# Tuning a minibinder against the transcription factor MBF1

The target is an MBF1 transcription factor from Gammaproteobacteria, or possibly one domain of it: MKTRHVTLSPRTSLSLRLFAGLIEEGRLRKGWTRDELAERVGVGVVTIRQVAKGSPRVAIGTYFEAATLVGVSLFSDDLDTLRREHDTQRERLTLLPKRASRQHDEPIDDDF

The starting design is a 72-residue, three-helix minibinder: SFEDLSEEEKSWYIFLEFVETLVDEIEKFKRENGREPSEDDLFDIIVYIQKKLIEKFGKAAIDAFRRYVRSQ

Folding the sequences together gives this model.
């Protein structure tokens, strides 16, 4: 069994680095330094540099906290937040040509 | 098998599946639309991926994954 997931396939490693890039873009849109992001996440800046590199040694929770803070809400179990965002997006779709991006079967609920 | 994995191993498996699927969906979006996805497009993709992961792993496994991630 791999210890701490330090060895990944080339495809998985590339995908994690691209995900790290999304976090970096979000940070830049917020106008935050890596020090500021680290402070908000509650980790050292060395850890944020590891996030930016797509390191598999960084805890999953650090990835998700960083992503959430920079506006990339990936796995939210706050259904009220998802519903508010969905309702806002629905208002925008009402003002635009139909987007077939309506959620599948009321997907914001835990039910399918 | 997935069911025999530790909580940490299951969580990394789900996380990496999410990451790989996200990259694939972004590339698909770019091919189909000829542009980078906007923030709204990324939100739609991520919601779709969450549904696909629930279909693949089951709600219980995804809820456990969310709890594990939040405990970090």
């Amino acid at each position: 069994m791999k210890t701490r997931h330090v060895t990944l396939s080339p495809r998985t490693s590339l995908s994690l680095r691209l995900f790290a890039g999304l976090i970096e873009e979000g940070r830049l849109r917020k106008g935050w330094t890596r020090d500021e992001l680290a402070e908000r996440v509650g980790v050292g800046v060395v850890t944020i540099r590891q996030v930016a590199k797509g390191s598999p040694r960084v805890a999953i929770g650090t990835y998700f906290e960083a992503a959430t803070l920079v506006g990339v809400s990936l796995f939210s179990d706050d259904l009220d937040t998802l519903r508010r965002e969905h309702d806002t997006q629905r208002e925008r779709l009402t003002l635009l040509p139909k987007r077939a991006s309506r959620q599948h079967d009321e997907p914001i609920d835990d039910d399918f | 098998s997935f069911e025999d994995l530790s909580e940490e191993e299951k969580s990394w498996y789900i996380f990496l599946e999410f990451v790989e699927t996200l990259v694939d969906e972004i590339e698909k979006f770019k091919r189909e639309n000829g542009r980078e996805p906007s923030e709204d497009d990324l939100f739609d993709i991520i919601v779709y991926i969450q549904k696909k992961l629930i279909e693949k792993f089951g709600k219980a496994a995804i809820d456990a994954f969310r709890r594990y991630v939040r405990s970090q």

The site is largely hydrophobic. At the outset, the binder's first helix lies against target Leu16, Phe19, Ile60 and Tyr63, its third covers target Phe64, and all three meet the target loop carrying Leu74 and Phe75. Around this patch, the target offers the charged side chains of Arg11, Arg29 and Asp77.

Every structure and binding outcome described here is computed, not measured. Each step applies script-chosen substitutions to the working design, meaning the best one so far.

## Step 1: W12V/F15A/I54W

On the binder's first helix, Trp12 rests on target Pro56 and Ile60, while Phe15 nestles among target Leu16, Phe19, Ile60, Tyr63 and Phe64. Binder Ile54, on the second helix, has no steady partner.

The variant's predicted affinity is far lower than the starting design's, and it is dropped. No reliable binding pose emerges. Removing two aromatic rings probably hollows out the interface, though the new tryptophan may contribute.

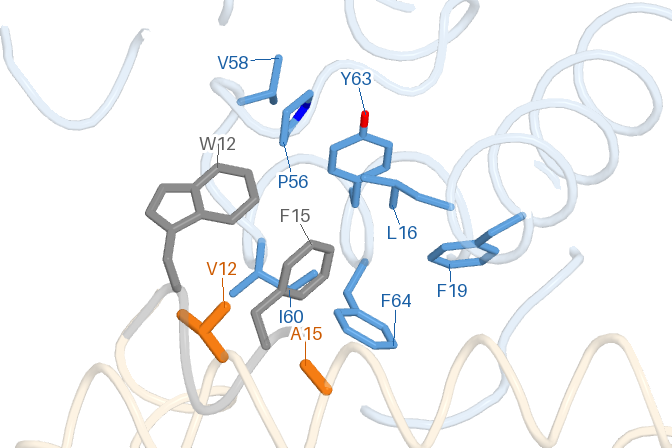
F15A and W12V, with old side chains in gray, new ones in orange, and target residues including Phe19, Pro56 and Ile60 in blue. Each close-up shows one of several predicted models, with close polar atoms joined by dashes; the text goes by what most predictions agree on, which may be fewer bonds.

## Step 2: R66K

Arg66, on the binder's third helix, only grazes target Phe75, Ser76 and Asp77.

The R66K variant is predicted to engage the target more strongly, and it becomes the working design. Lysine itself just brushes target Phe75, Asp77 and Asp78, but the binder shifts, bringing its Leu16 onto target Leu8 and its Phe43 onto target Leu79. A slimmer side chain of the same charge may let the binder settle better against this acidic loop.

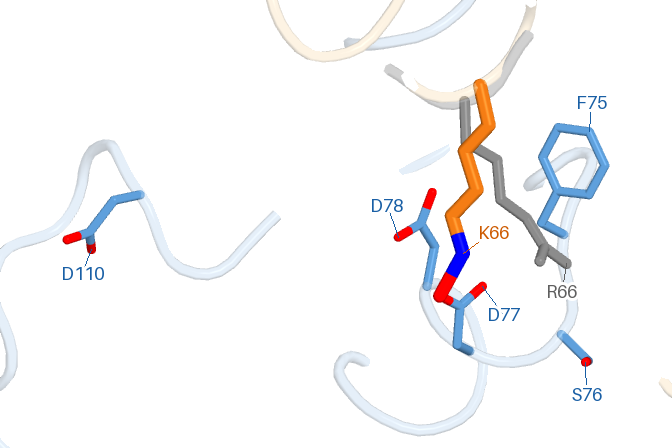
R66K beside target Phe75, Ser76, Asp77 and Asp78.

## Step 3: E20H/E39L/V69F

Binder Glu20, on the first helix, touches target Ser15, and binder Val69, on the third, sits against target Phe64. The second helix's Glu39 currently makes no lasting contact.

The model expects binding to fall sharply, so the working design stands. The variant cannot be placed with confidence. Phenylalanine may crowd target Phe64, and losing two acids may weaken attraction to the site's arginines.

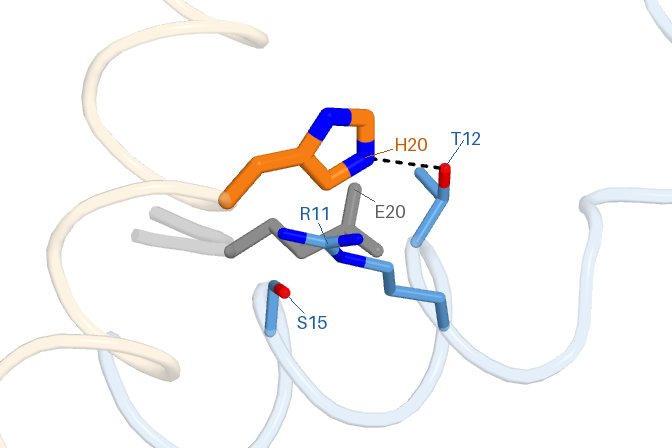
E20H near target Arg11, Thr12 and Ser15.

## Step 4: S11A

Ser11, on the binder's first helix, lies just within reach of target Ile60.

Taken on its own, S11A appears binding-neutral in the prediction and is not kept. Alanine makes the same glancing contact, suggesting that the hydroxyl does little here.

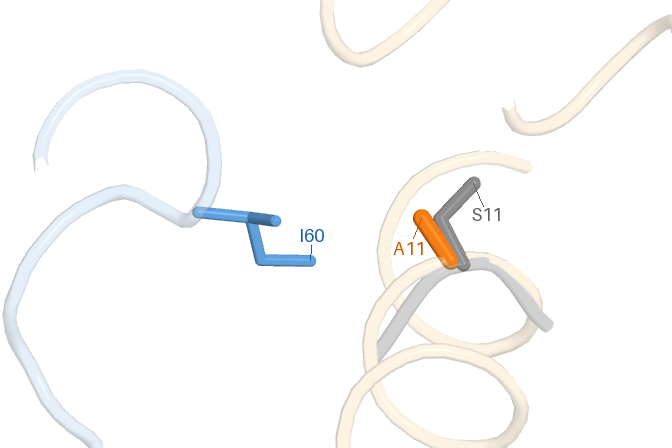
S11A next to target Ile60.

## Step 5: I26V/I62G/R70S

Ile26, on the binder's first helix, leans on target Leu22. On the third helix, Ile62 touches target Phe75 and Arg70 forms a salt bridge with target Asp78.

Computed affinity is far lower than the working design's, and the set is discarded. There is no trustworthy pose to inspect. The substitutions trim two hydrophobic side chains and remove a charge pair, and glycine may also loosen the helix.

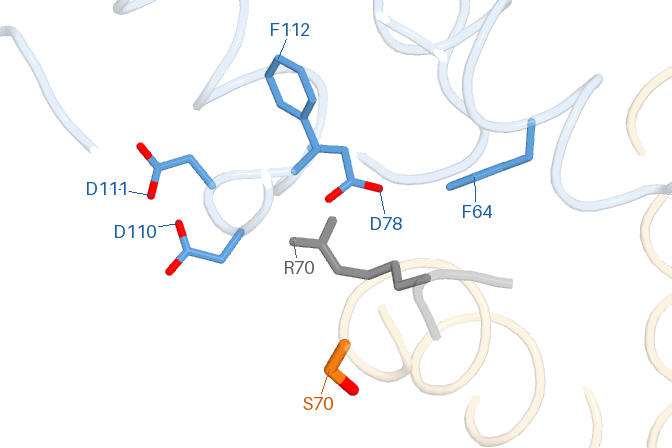
R70S with target residues including Phe64 and Asp78.

## Step 6: V47E/Q50S/V69A

On the binder's second helix, Val47 has no stable contact, while Gln50 lies against target Phe75 and hydrogen-bonds to the backbone of target Ser76. Binder Val69 touches target Phe64.

This variant is predicted to engage the target more strongly, and all three substitutions are carried forward. In a shifted pose, Glu47 meets target Leu79 and pairs with target Arg83, though it also nears the like-charged Asp80. Ser50 touches target Phe75 and hydrogen-bonds to its backbone, and Ala69 still reaches target Phe64.

Binder Glu39 regains its original salt bridge to target Arg29, while the contacts with target Leu8 and between binder Phe43 and target Leu79 lapse. Smaller side chains and new charge pairs plausibly improve the fit, but no single substitution can claim the gain.

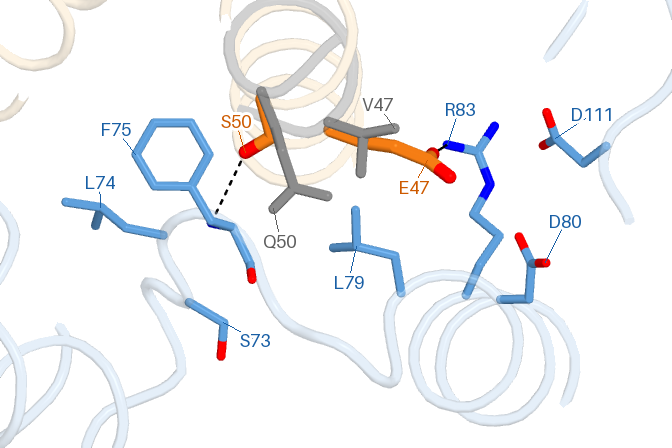
Q50S and V47E with target Phe75, Leu79, Asp80 and Arg83.

## Step 7: I54K

In the current pose, binder Ile54 rests against target Phe75.

For I54K, the model expects binding to fall, and isoleucine stays. Lysine finds no steady partner, and binder Glu39 loses its packing against target Arg29. A charged, flexible side chain is probably a poor cover for an aromatic ring.

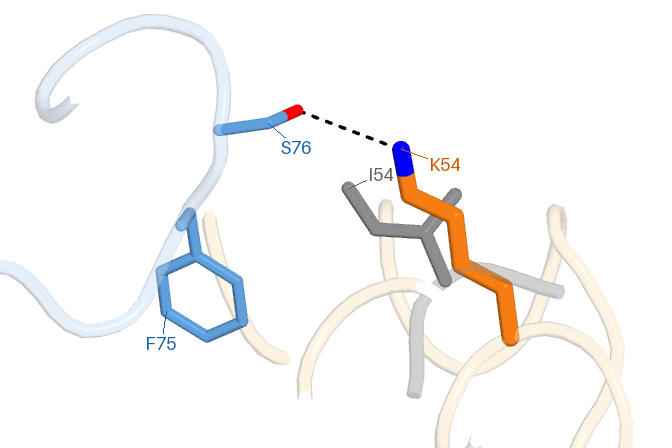
I54K beside target Phe75 and Ser76.

## Step 8: E20F/I46V/E47K

Binder Glu20 now forms a salt bridge with target Arg11 and a hydrogen bond with target Thr12. On the binder's second helix, Ile46 touches target Val72 and Glu47 pairs with target Arg83.

Taken together, these substitutions strongly disfavor predicted binding and are left behind. No dependable pose results. Phenylalanine cannot make glutamate's polar interactions, and lysine could repel target Arg83, so the binder may lose two anchors at once.

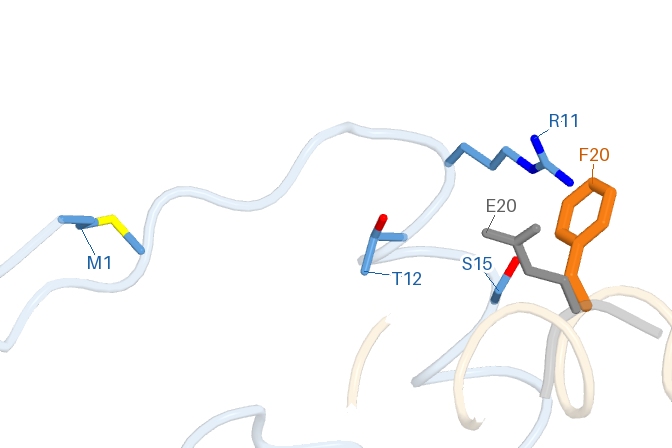
E20F near target Arg11, Thr12 and Ser15.

## Step 9: L22F/K51V/L53M

Leu22 of the binder's first helix contacts Phe19 and Leu22 of the target. On the second helix, Leu53 meets target Phe75, while Lys51 has no regular partner.

Modelled affinity is much lower, so nothing is kept. The variant's position is uncertain, leaving the cause open. One possibility is that spaces suited to leucine do not accept other hydrophobic shapes.

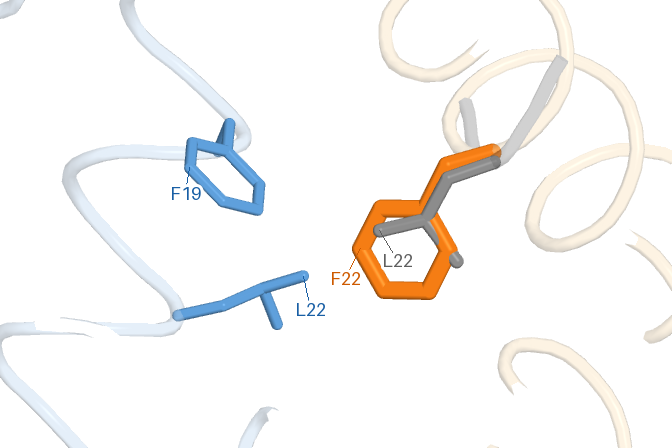
The binder's L22F with target Phe19 and Leu22.

## Step 10: I26K/D44N/S50A

Binder Ile26 now only skims target Leu22. On the second helix, Asp44 forms a salt bridge with target Arg83, and Ser50 bonds to the backbone of target Phe75.

The variant is expected to engage the target far less strongly and is set aside. It has no convincing pose. Losing both a salt bridge and a hydrogen bond could be responsible, as could placing a charge beside a target leucine.

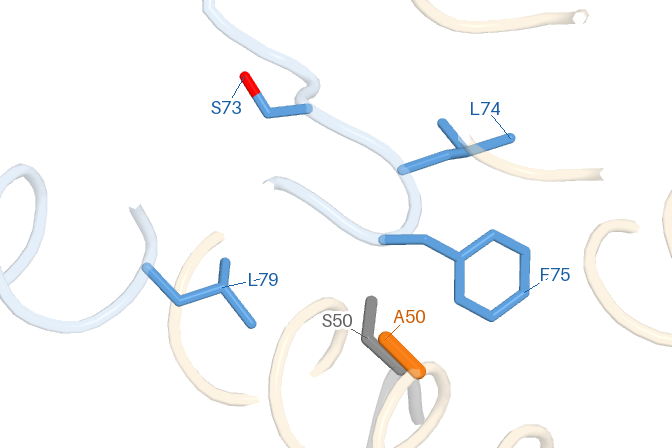
S50A beside target Ser73, Leu74, Phe75 and Leu79.

## Step 11: V19L/D44E/F65L

Val19, on the binder's first helix, contacts target Ser15 and Phe19. Binder Asp44 pairs with target Arg83, and the third helix's Phe65 spans target Ile60, Phe64 and Phe75.

The model expects binding to fall steeply, and the working design is unchanged. Leu19 touches target Leu16 and Phe19, Glu44 loses the salt bridge, and Leu65 reaches only target Phe75. Binder Leu22 also loses its packing. Each substitution preserves chemical class, so length and shape seem to matter.

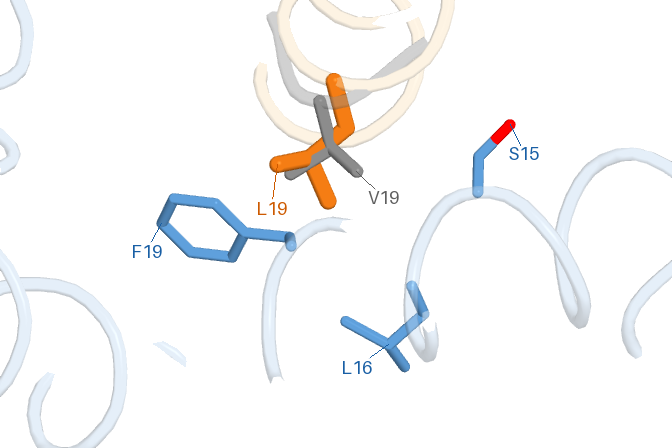
V19L among target Ser15, Leu16 and Phe19.

## Step 12: S11A

This substitution returns on the updated working design, where binder Ser11 still grazes target Ile60.

By itself, S11A again appears neutral for predicted binding and is not adopted. Alanine remains at the fringe of the interface, which probably explains its small effect, although binder Ile54 slips off target Phe75.

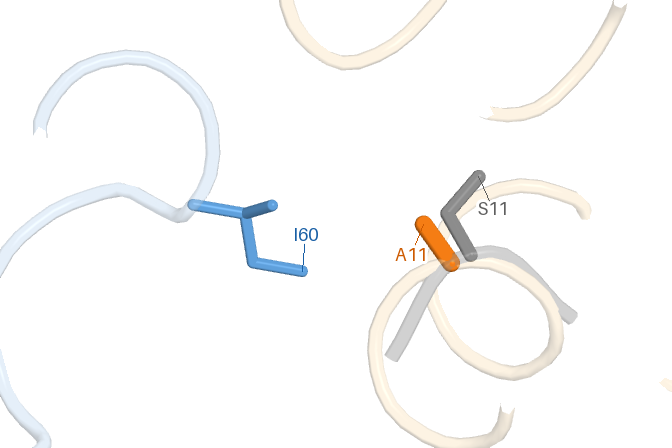
S11A with target Ile60.

## Step 13: S11A/Y13K/I49V

Binder Ser11 brushes target Ile60. Neither Tyr13 on the first helix nor Ile49 on the second holds a contact with the target.

Predicted affinity is higher, and this variant becomes the working design. Ala11 still only skims target Ile60, and Lys13 and Val49 gain no partners, so the contacts do not explain the improvement. Since S11A alone is neutral, the gain presumably involves one or both of the others, perhaps through the binder's own packing or charge.

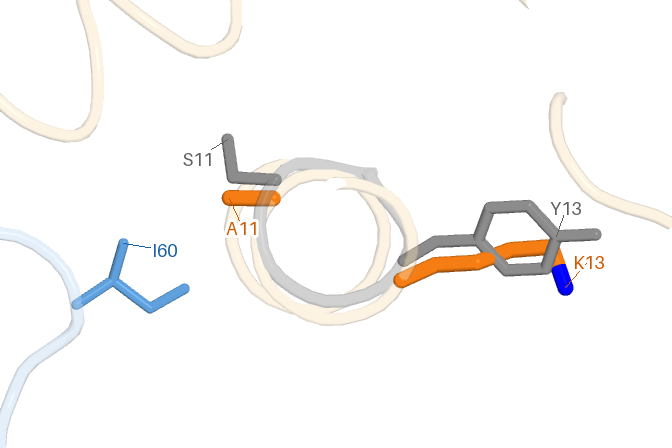
S11A and Y13K with target Ile60.

## Step 14: E20A/V23I/I62F

Binder Glu20 holds target Arg11 and Thr12. One turn along, Val23 rests on target Ser15 and Leu18, while binder Ile62 touches target Phe75.

The variant is predicted to engage the target far less strongly and is dropped. Ile23 and Phe62 keep their predecessors' partners, but Ala20 loses both polar interactions. Elsewhere, binder Ser50 loses its hydrogen bond, and binder Ile14 and Phe15 come away from target Phe75 and Leu74, respectively. Both the missing glutamate and a disturbed fit at the loop are plausible causes.

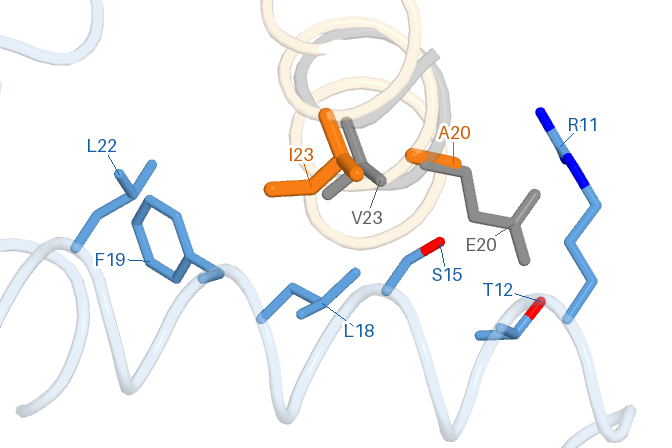
V23I and E20A facing target Arg11, Thr12, Ser15 and Leu18.

## Step 15: E36P/E47V/S50A

Glu36 sits in a binder loop without a target partner. Binder Glu47 now lies against target Leu79, near Asp80, and binder Ser50 hydrogen-bonds to the backbone of target Phe75.

The model expects a large fall in binding, so the set is not retained. Pro36 makes no steady contact, Val47 touches target Arg83, and Ala50 meets target Phe75 without the hydrogen bond. Binder Gln72 also loses its bonds to the backbone of target Ile60 and Gly61. New packing elsewhere, including binder Arg70 on target Phe64, apparently cannot compensate.

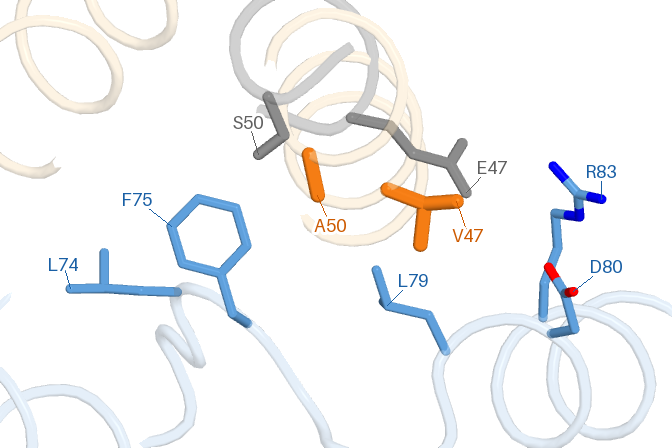
S50A and E47V with target Phe75, Leu79, Asp80 and Arg83.

## Step 16: D41E

Asp41, on the binder's second helix, makes no sustained contact with the target.

On its own, D41E appears binding-neutral in the model, and aspartate stays. Glutamate finds no partner either, as might be expected for a mild change outside the interface. Binder Gln72 loses its hydrogen bonds to the target here too, suggesting that they count for little.

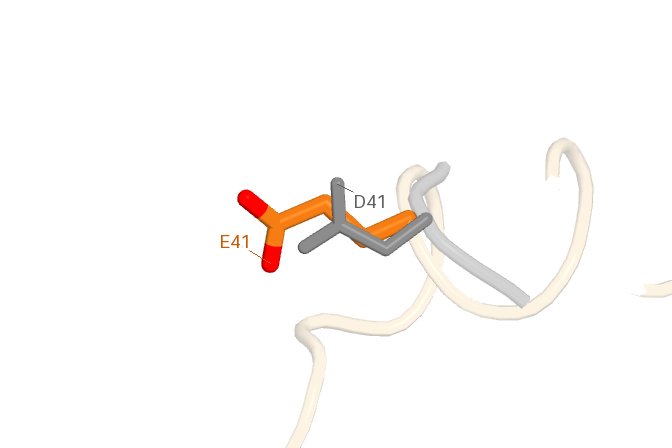
D41E, with no target residue close enough to show.

## Step 17: W12R/F18H/A69F

On the binder's first helix, Trp12 covers target Pro56 and Ile60, and Phe18 lies against target Leu74 and Phe75. Binder Ala69 touches target Phe64.

Computed affinity is far below the working design's, and the variant is discarded. No credible pose is found. Two hydrophobic contacts receive polar side chains, which probably suit them poorly, and phenylalanine at binder position 69 may again be too bulky.

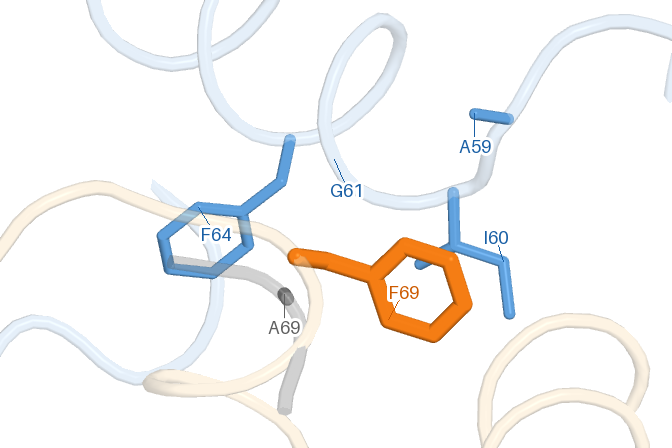
A69F near target Ala59, Ile60, Gly61 and Phe64.

## Step 18: W12R/E20M/F65V

Binder Trp12 and Phe65 between them cover target Pro56, Ile60, Phe64 and Phe75, while binder Glu20 bonds to target Arg11 and Thr12.

This variant is expected to engage the target much less strongly and is not kept. Its placement is unresolved. The likely cost is some mix of lost aromatic packing and lost polar bonds, which this step cannot separate.

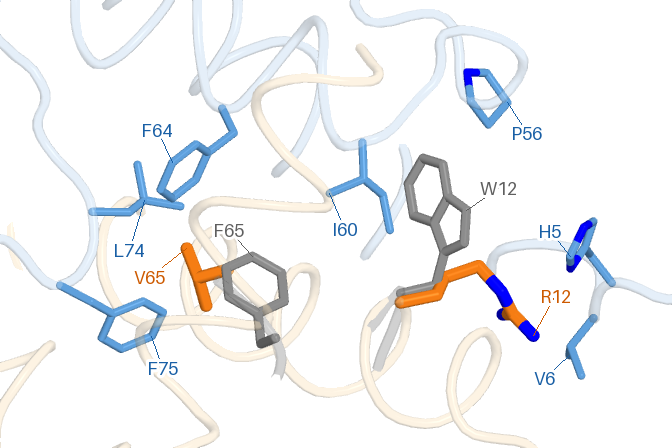
F65V and W12R with target residues including Pro56, Ile60, Phe64 and Phe75.

## Step 19: E8N

Glu8, early in the binder's first helix, has no consistent target partner.

For E8N, the model expects binding to hold, and the working design stays as it is. Asparagine is equally unengaged. Binder Ala11 and Tyr68 settle onto target Ile60 and binder Trp12 onto target Tyr63, while binder Gln72 loses its hydrogen bonds. These rearrangements may be minor or may cancel out.

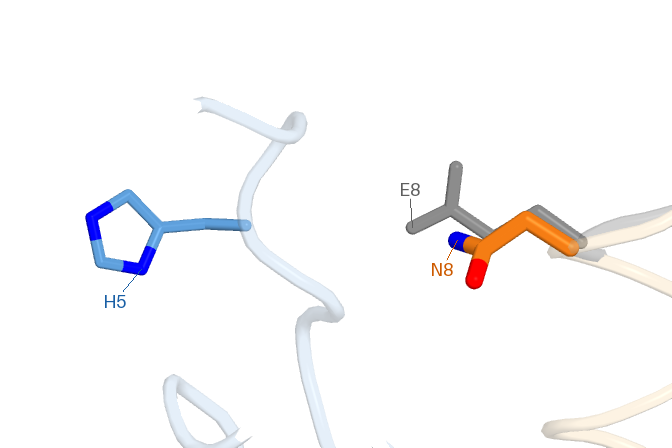
E8N near target His5.

## The resulting design

The best design overall comes from step 13: SFEDLSEEEKAWKIFLEFVETLVDEIEKFKRENGREPSEDDLFDIIEYVSKKLIEKFGKAAIDAFKRYARSQ

It carries S11A/Y13K/V47E/I49V/Q50S/R66K/V69A. It is predicted to bind far better than the starting design, with a confidently modelled interface.

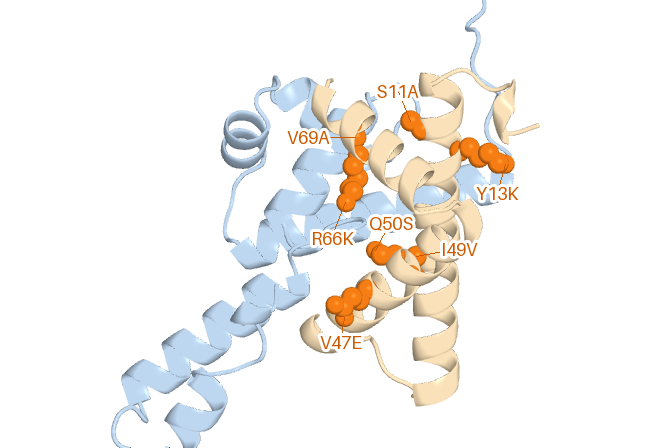
The whole final complex, with the target in pale blue, the binder in pale orange and side chains that differ from the start as orange spheres.

## What this target wants from a binder

The predictions favor an aromatic core of binder Trp12, Phe15, Phe18 and Phe65, spread over target Phe19, Ile60, Phe64, Leu74 and Phe75. Aliphatic side chains complete it: binder Val19, Leu22, Val23 and Ile26 line the target helix bearing Phe19, and binder Leu53, Ile54 and Ile62 surround target Phe75.

Around that core, they favor binder acids facing target arginines: Glu20 and Asp24 opposite Arg11, Glu39 opposite Arg29, and Asp44 opposite Arg83. Lysine is preferred to arginine at binder position 66, where it ends up pairing with target Asp77 and bonding to the backbone of target Phe75. Binder Glu47, the hydrogen-bonding Ser50 and the small Ala69 are favored as a group.

The predictions argue most directly against lysine at binder position 54. They also discourage shrinking the core aromatics or making them polar, replacing binder Glu20 or Asp44, removing the Ser50 hydroxyl, and putting a large ring at position 69. Those warnings come from combined substitutions, so each is less certain on its own.